# Design review: a minibinder for Protein yippee-like

The starting design is an 84-residue minibinder that rests mainly its second and fourth helices against Protein yippee-like. All structures and binding outcomes here are computational estimates, and none has been measured.

Target sequence: MYKLKQDKYRKVRGGCSRFLVIHCSSCSTILMIYQKDGPGILKRAYFDRIFSPSLLVESLKKGALSQIDKLRCSQCNTLIGSPYLYEKENRPAFLLIPGSFSKKICKSTNLPTLN

Starting binder sequence: GISKLNYYELIKEVIKAIVNEYDYDYLQKVRKLFLKQIKKLSKKELKEFKKVLENYLKNNYSKLSQESKIYFEDAIDILEQRIQ

Co-folded model of the target and the binder:
Amino acid sequence: MYKLKQDKYRKVRGGCSRFLVIHCSSCSTILMIYQKDGPGILKRAYFDRIFSPSLLVESLKKGALSQIDKLRCSQCNTLIGSPYLYEKENRPAFLLIPGSFSKKICKSTNLPTLN
Amino acid sequence: GISKLNYYELIKEVIKAIVNEYDYDYLQKVRKLFLKQIKKLSKKELKEFKKVLENYLKNNYSKLSQESKIYFEDAIDILEQRIQ
Repeated sequence: MYKLKQDKYRKVRGGCSRFLVIHCSSCSTILMIYQKDGPGILKRAYFDRIFSPSLLVESLKKGALSQIDKLRCSQCNTLIGSPYLYEKENRPAFLLIPGSFSKKICKSTNLPTLN
Repeated sequence: GISKLNYYELIKEVIKAIVNEYDYDYLQKVRKLFLKQIKKLSKKELKEFKKVLENYLKNNYSKLSQESKIYFEDAIDILEQRIQ
């Protein structure tokens, strides 16, 4: 069972968070489970807000940012996003490519299990 | 809305959208069109498109936002994948 993270990034965005299931737009493969804080467009997937798959999450914790590969769909290899340091918040993130993904709001009890 | 552009209009619109990346809805519309239309381009056209983007990125590097630079690099990579 995933639980929403409670920290300064959630507070500065008004305390409204939800889980998203993010899909590849090309083949509908589930890419990740992500916590979105606040309203607005999903422009960045901050590393600290990615909950699964666990191999992705663990690789993001251990790797130097310069060694983190671009995010690609595991099924069709579509480029989804590029890693960088978002300077305004000093946060590692994937800068997401508009149109490469879709998202669906999902309650924690309904989230799919990813490895 | 924009449903189809000629080749030169597409190049100009892609550059404009990436430079103005803070307008996410516009960028998304143009990126969707980019991905659709490049499927019909010849290898020669893809190589030219890639070269135009590379030159723009190089010549304007210091003026571009962090995100614009990344989006240019991403578009260049997409074109390269189709060339190969």

On binder helix 2, Y24, L27, Q28 and R31 gather around target I97 and P98. On helix 4, Q66, E67, I70 and Y71 cover the strands bearing target Y84 and L95. Binder E21 forms a salt bridge with target K43, E67 with target R44, and D74 and D77 with target K70.

## Round 1: Q66E

Binder Q66 lies against target Y84 and E87 and hydrogen bonds to the L85 backbone. With Q66E, predicted affinity falls. The glutamate holds no stable contact, probably because it cannot donate that hydrogen bond and is repelled by E87.

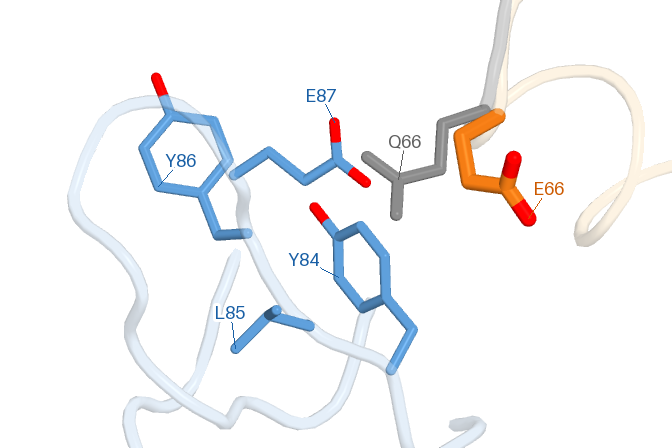
Q66E is shown with the old side chain in gray, the new one in orange, and target Y84, L85 and E87 in blue. In every panel, a dashed line is a polar contact in that particular model; the description keeps to bonds found in a majority of the models.

## Round 2: E21K and D77L

These substitutions replace binder acids paired with target K43 and K70, respectively. Together they are expected to reduce affinity. K21 only grazes target K43, L77 only grazes target R72, and hydrogen bonds elsewhere disappear. Poorer charge pairing is a plausible cause, though neither substitution is isolated.

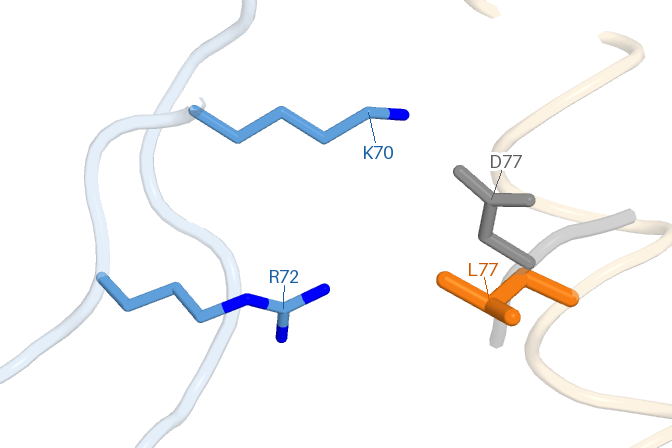
D77L is shown with target K70 and R72.

## Round 3: E21K and R31K

Binder E21 pairs with target K43, while R31 leans on target I97. Predicted affinity falls sharply when both become lysine. No reliable pose emerges, so contacts cannot explain the loss, although repulsion between binder K21 and target K43 may contribute.

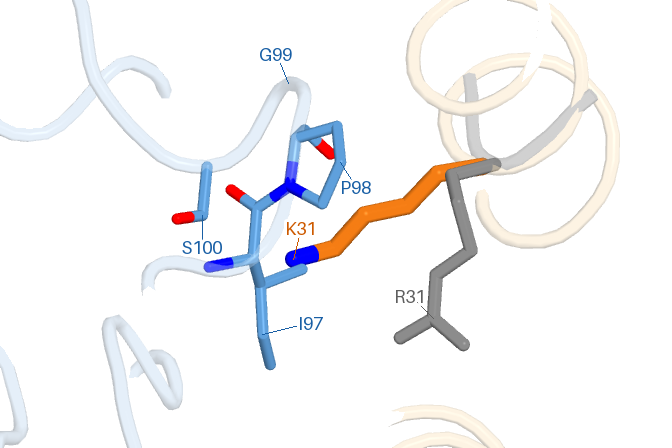
R31K is overlaid on the earlier pose beside target I97 through S100.

## Round 4: Q28H and E67W

Binder Q28 touches target P98, and E67 pairs with target R44, hydrogen bonds to Y84 and contacts L95. Combining Q28H with E67W is expected to reduce affinity greatly. The binder cannot be placed with confidence, perhaps because a bulky, neutral ring replaces the charge facing R44.

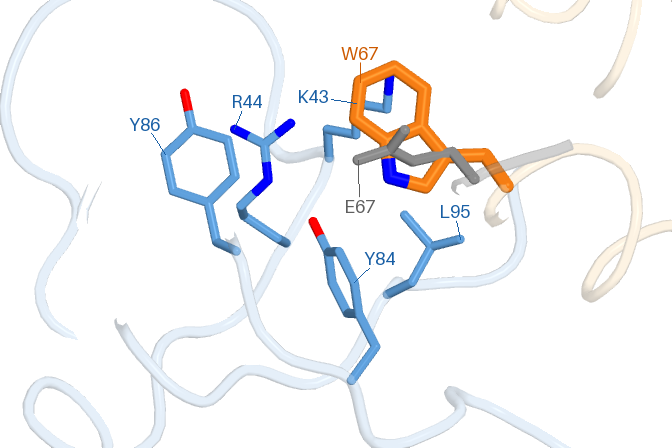
E67W appears among target K43, R44, Y84 and L95.

## Round 5: I70W and Y71V

Binder I70 sits on target Y84 and L95, while Y71 touches target L95 and P98 and hydrogen bonds to the L96 backbone. Enlarging the first and shrinking the second lowers predicted affinity steeply. The pose is uncertain, but disrupted hydrophobic packing is a reasonable guess.

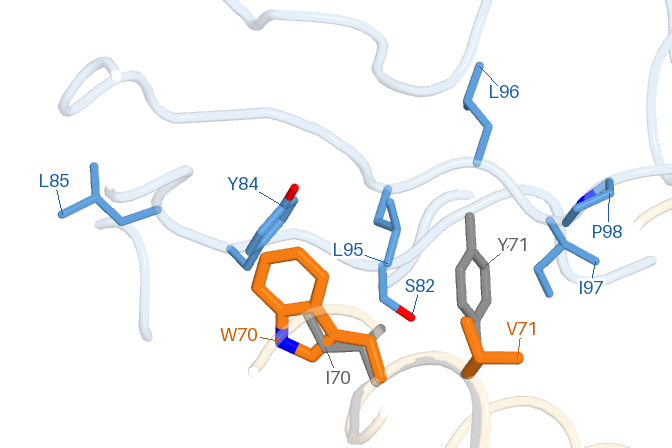
I70W and Y71V are overlaid on the earlier pose near target Y84, L95 and P98.

## Round 6: E67M

E67M removes the binder carboxylate that engages target R44 and Y84 beside L95. Predicted affinity drops a long way, and no dependable pose remains. Methionine could still offer nonpolar contact, which suggests that the salt bridge and hydrogen bond are what matter.

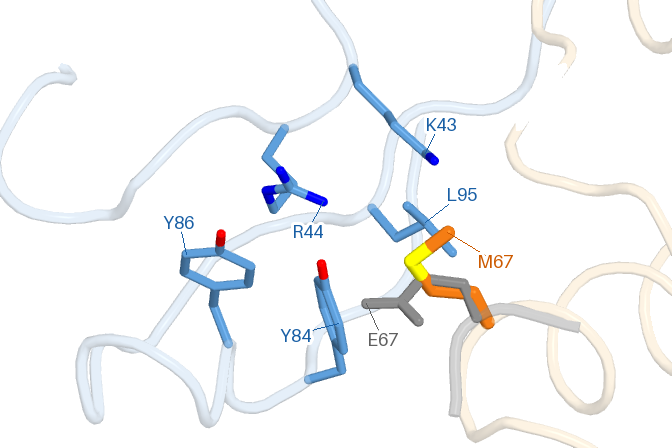
E67M is drawn with target R44, Y84 and L95.

## Round 7: E67R and Y71F

E67R reverses the binder charge facing target R44, and Y71F removes the hydroxyl that bonds to the target L96 backbone. The pair is expected to reduce affinity. R67 keeps only target L95, F71 meets target I97 and P98, and helix 2 picks up target G99 and S100. Those gains apparently cannot offset the lost polar contacts.

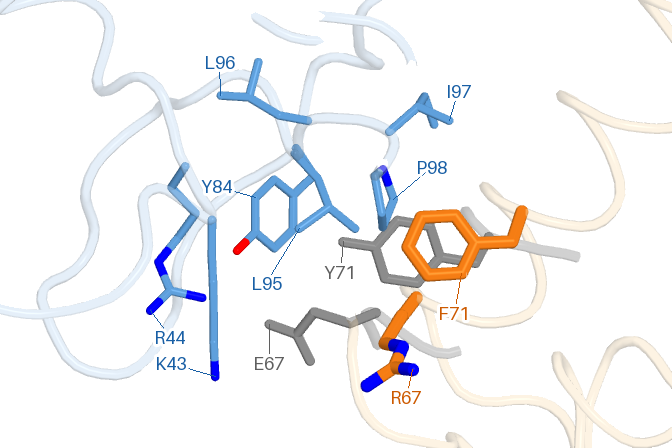
E67R and Y71F appear with target R44, L95, I97 and P98.

## Round 8: I70E

I70E puts an acid where the binder's isoleucine covers target Y84 and L95. Predicted affinity falls sharply. There is no trustworthy pose to inspect, but burying a charge on this hydrophobic patch is likely to be costly.

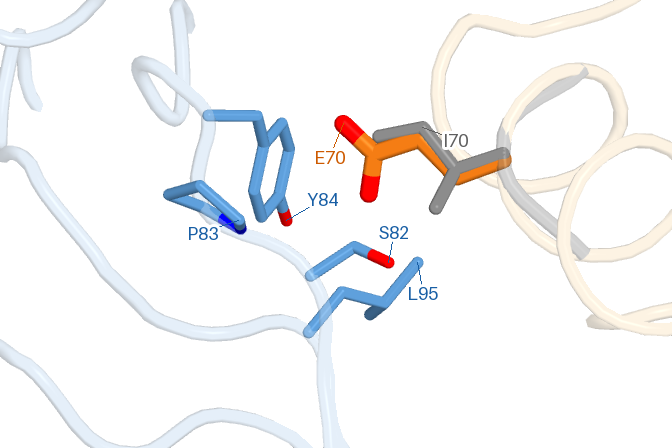
I70E is overlaid on the earlier pose by target Y84 and L95.

## Round 9: I70W

I70W alone replaces the same contact with target Y84 and L95. It is expected to reduce affinity greatly, again leaving the pose unresolved. Tryptophan is probably too large for the site, and it could account for the round 5 loss without Y71V.

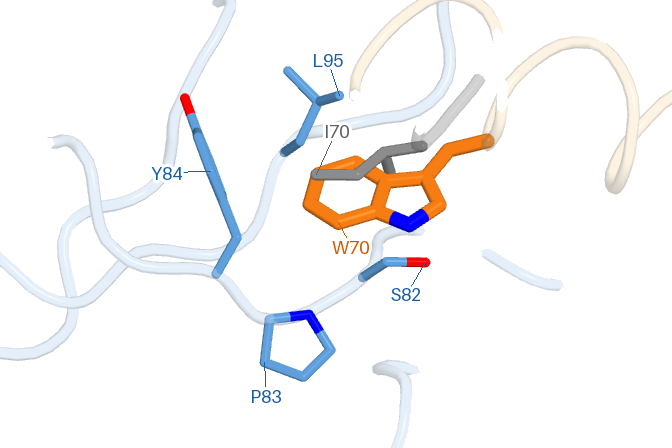
I70W is shown near target S82, Y84 and L95.

## Round 10: Y71A

Y71A strips away the binder side chain that reaches target L95, L96 and P98. Predicted affinity is about unchanged. A71 makes no lasting contact, but binder E67 gains a salt bridge to target K43 and binder D77 one to target R72, which may compensate. The starting design remains the current lead.

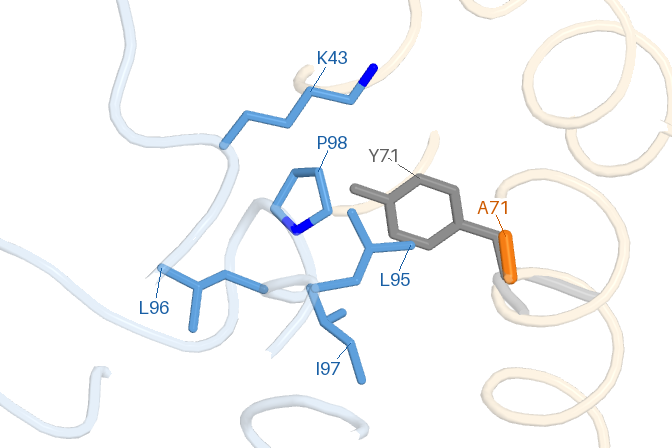
Y71A is drawn beside target L95, L96 and P98.

## Round 11: E21Q and Q66H

Binder E21 pairs with target K43, and Q66 contacts target Y84, L85 and E87. Under E21Q and Q66H, predicted affinity falls. Q21 has no steady partner and H66 retains only Y84. Binder E67 also loses its polar bonds to target R44 and Y84, a possible cause that cannot be assigned to either substitution.

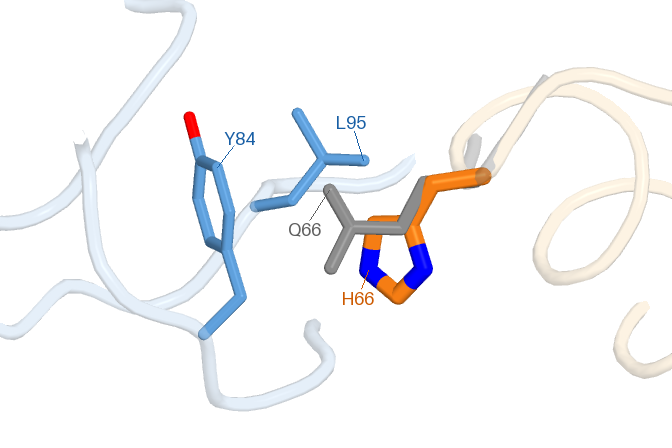
Q66H appears with target Y84 and L95, with the old binder overlaid on the new pose.

## Round 12: E21A

E21A removes the binder loop's salt bridge to target K43. Predicted affinity rises sharply, and this variant becomes the current lead. A21 has no stable target contact, but binder E67 now pairs with K43 as well as R44, and binder Q81 hydrogen bonds to target R72. Alanine may free K43 for a better-placed partner. Losing the acid does not guarantee a gain, however, since E21K and E21Q fare poorly in their combinations.

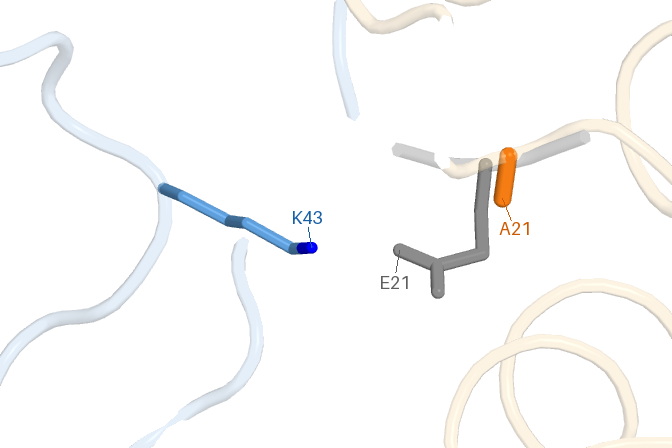
E21A is shown with target K43.

## Round 13: L27M and R31M

In the current lead, binder L27 and R31 both rest on target P98. Changing both to methionine is expected to enhance affinity greatly, and the pair is carried forward with E21A. The methionines keep the P98 contact, and binder L35 gains target S100. Flexible nonpolar chains may fit this loop more closely, though their separate contributions are unknown.

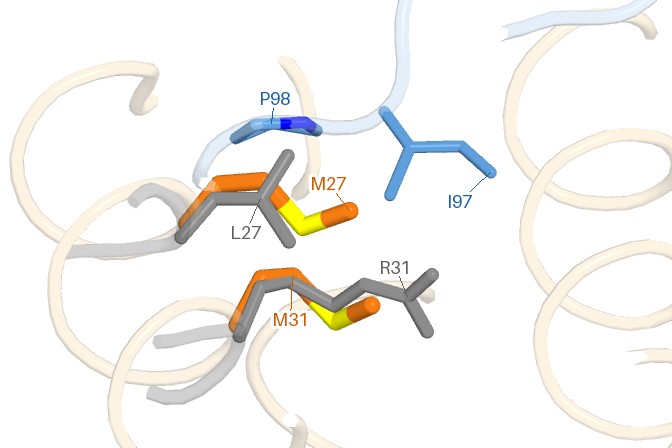
L27M and R31M appear beside target I97 and P98.

## Round 14: Q66K

Binder Q66 now touches only target Y84. Q66K leaves predicted affinity roughly level and is not kept. Lysine adds a hydrogen bond to the target L85 backbone and a salt bridge to E87, but the cost of ordering and desolvating it may cancel their benefit.

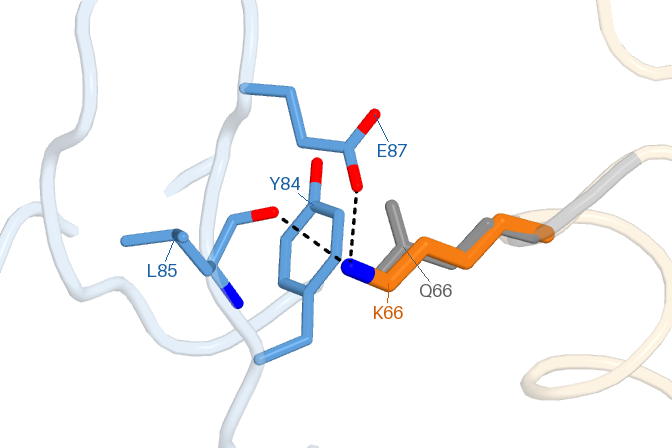
Q66K is drawn with target Y84, L85 and E87.

## Round 15: E67W

In the current lead, binder E67 bridges target K43 and R44 and contacts Y84 and L95. E67W alone is expected to reduce affinity. Tryptophan lies against K43 and L95 and hydrogen bonds to Y84, so the missing salt bridges are the likeliest explanation.

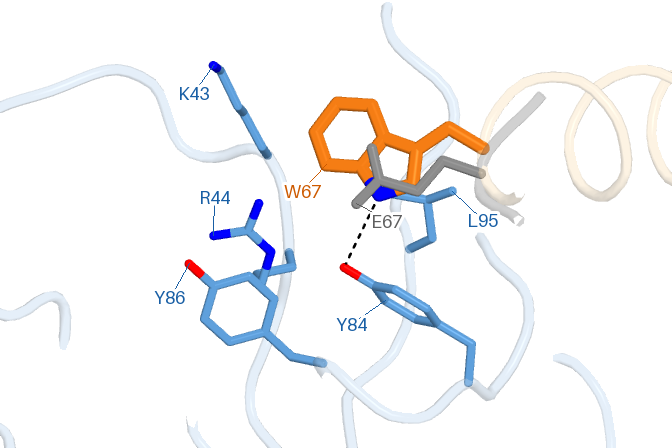
E67W is shown among target K43, R44, Y84 and L95.

## Round 16: M31Q and D74E

Binder M31 touches target P98, while D74 pairs with target K70, hydrogen bonds to S82 and contacts L79 and I97. Predicted affinity falls with M31Q and D74E. Q31 still meets P98 and E74 still bonds to S82, but E74 lacks the K70 salt bridge, and binder M27 and Y71 leave P98. Either the longer acid or the more polar residue 31 could be responsible.

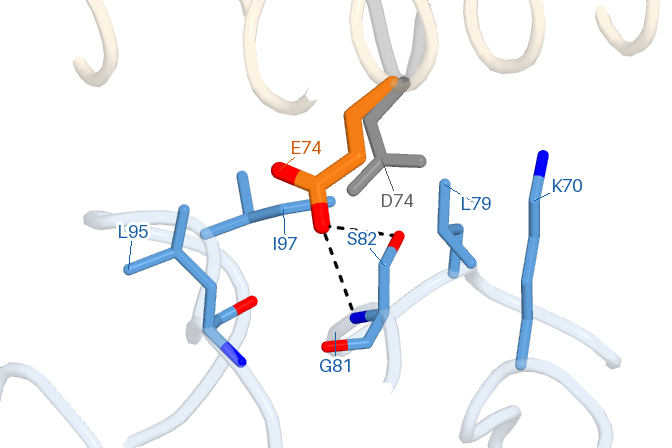
D74E appears with target K70, L79, S82 and I97.

## Round 17: L35G

Binder L35, on helix 2, lies against target G99 and S100. L35G makes little difference to predicted affinity and is not adopted. Those contacts vanish, as does that of binder M31 with target P98, suggesting that this edge of the interface contributes little.

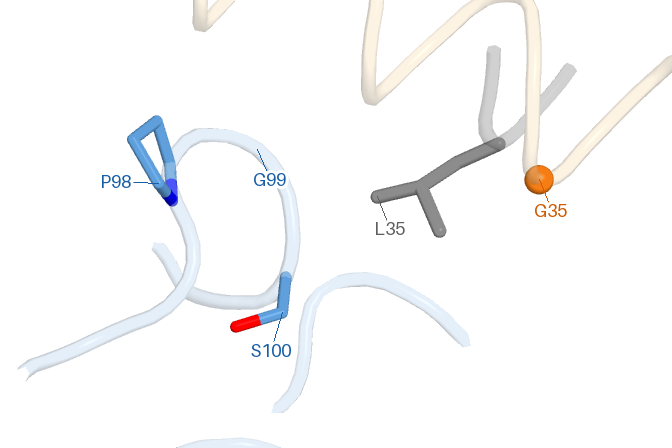
L35G is drawn near target P98, G99 and S100.

## Round 18: D77A

Binder D77 now pairs with target K70 and R72 and touches L79. Predicted affinity holds about steady with D77A, and the current lead stands. Alanine merely brushes L79. The salt bridges may be dispensable because binder D74 and Q81 can engage the same target residues.

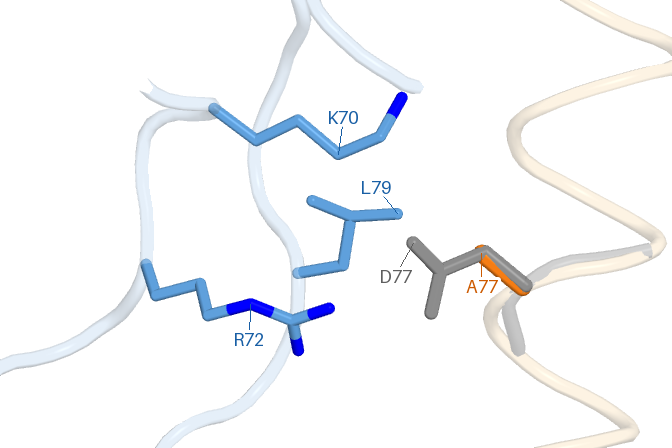
D77A is shown with target K70, R72 and L79.

## Round 19: I70L

I70L moves the branch point of the binder side chain covering target Y84 and L95. Predicted affinity is essentially the same, so isoleucine stays. Leucine keeps the same partners, consistent with a site that prefers a medium-sized hydrophobic residue.

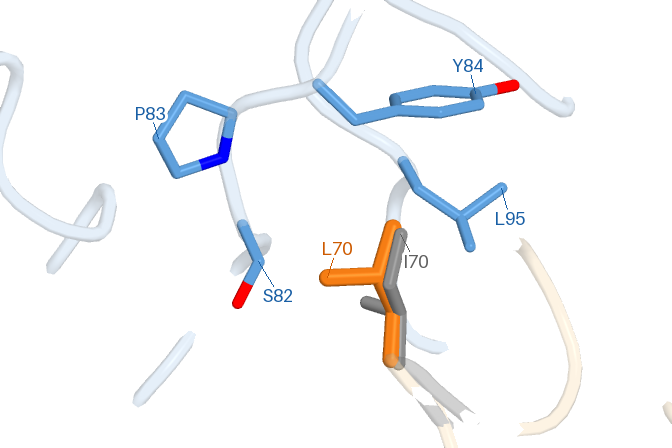
I70L appears beside target Y84 and L95.

## The best design and what the target wants

The top-ranked design carries E21A, L27M and R31M, with predicted affinity far above that of the start.

Final binder sequence: GISKLNYYELIKEVIKAIVNAYDYDYMQKVMKLFLKQIKKLSKKELKEFKKVLENYLKNNYSKLSQESKIYFEDAIDILEQRIQ

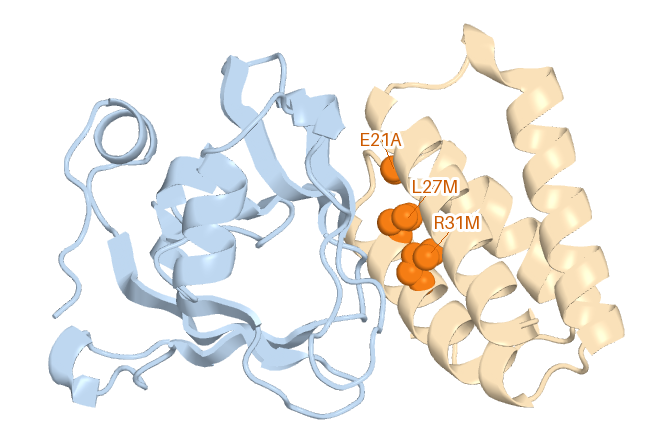
The final complex shows the target in pale blue and the binder in pale orange, with side chains that differ from the start as orange spheres.

The predictions favor an interface anchored by binder positions 67 and 70. Position 67 does best as glutamate, facing target K43, R44 and Y84, and every variant with methionine, tryptophan or arginine there ranks lower. Position 70 suits isoleucine or leucine against target Y84 and L95, while an acid or a bulky ring is best avoided.

The models also favor alanine at binder position 21 and methionines at 27 and 31 around target P98. Aspartate at binder position 74, paired with target K70, looks worth keeping, although it is only changed in combination. Binder position 66 accepts glutamine or lysine, but glutamate near target E87 is disfavored. Binder positions 35, 71 and 77 each tolerate a small residue in the design tested, so a visible contact does not always add predicted affinity.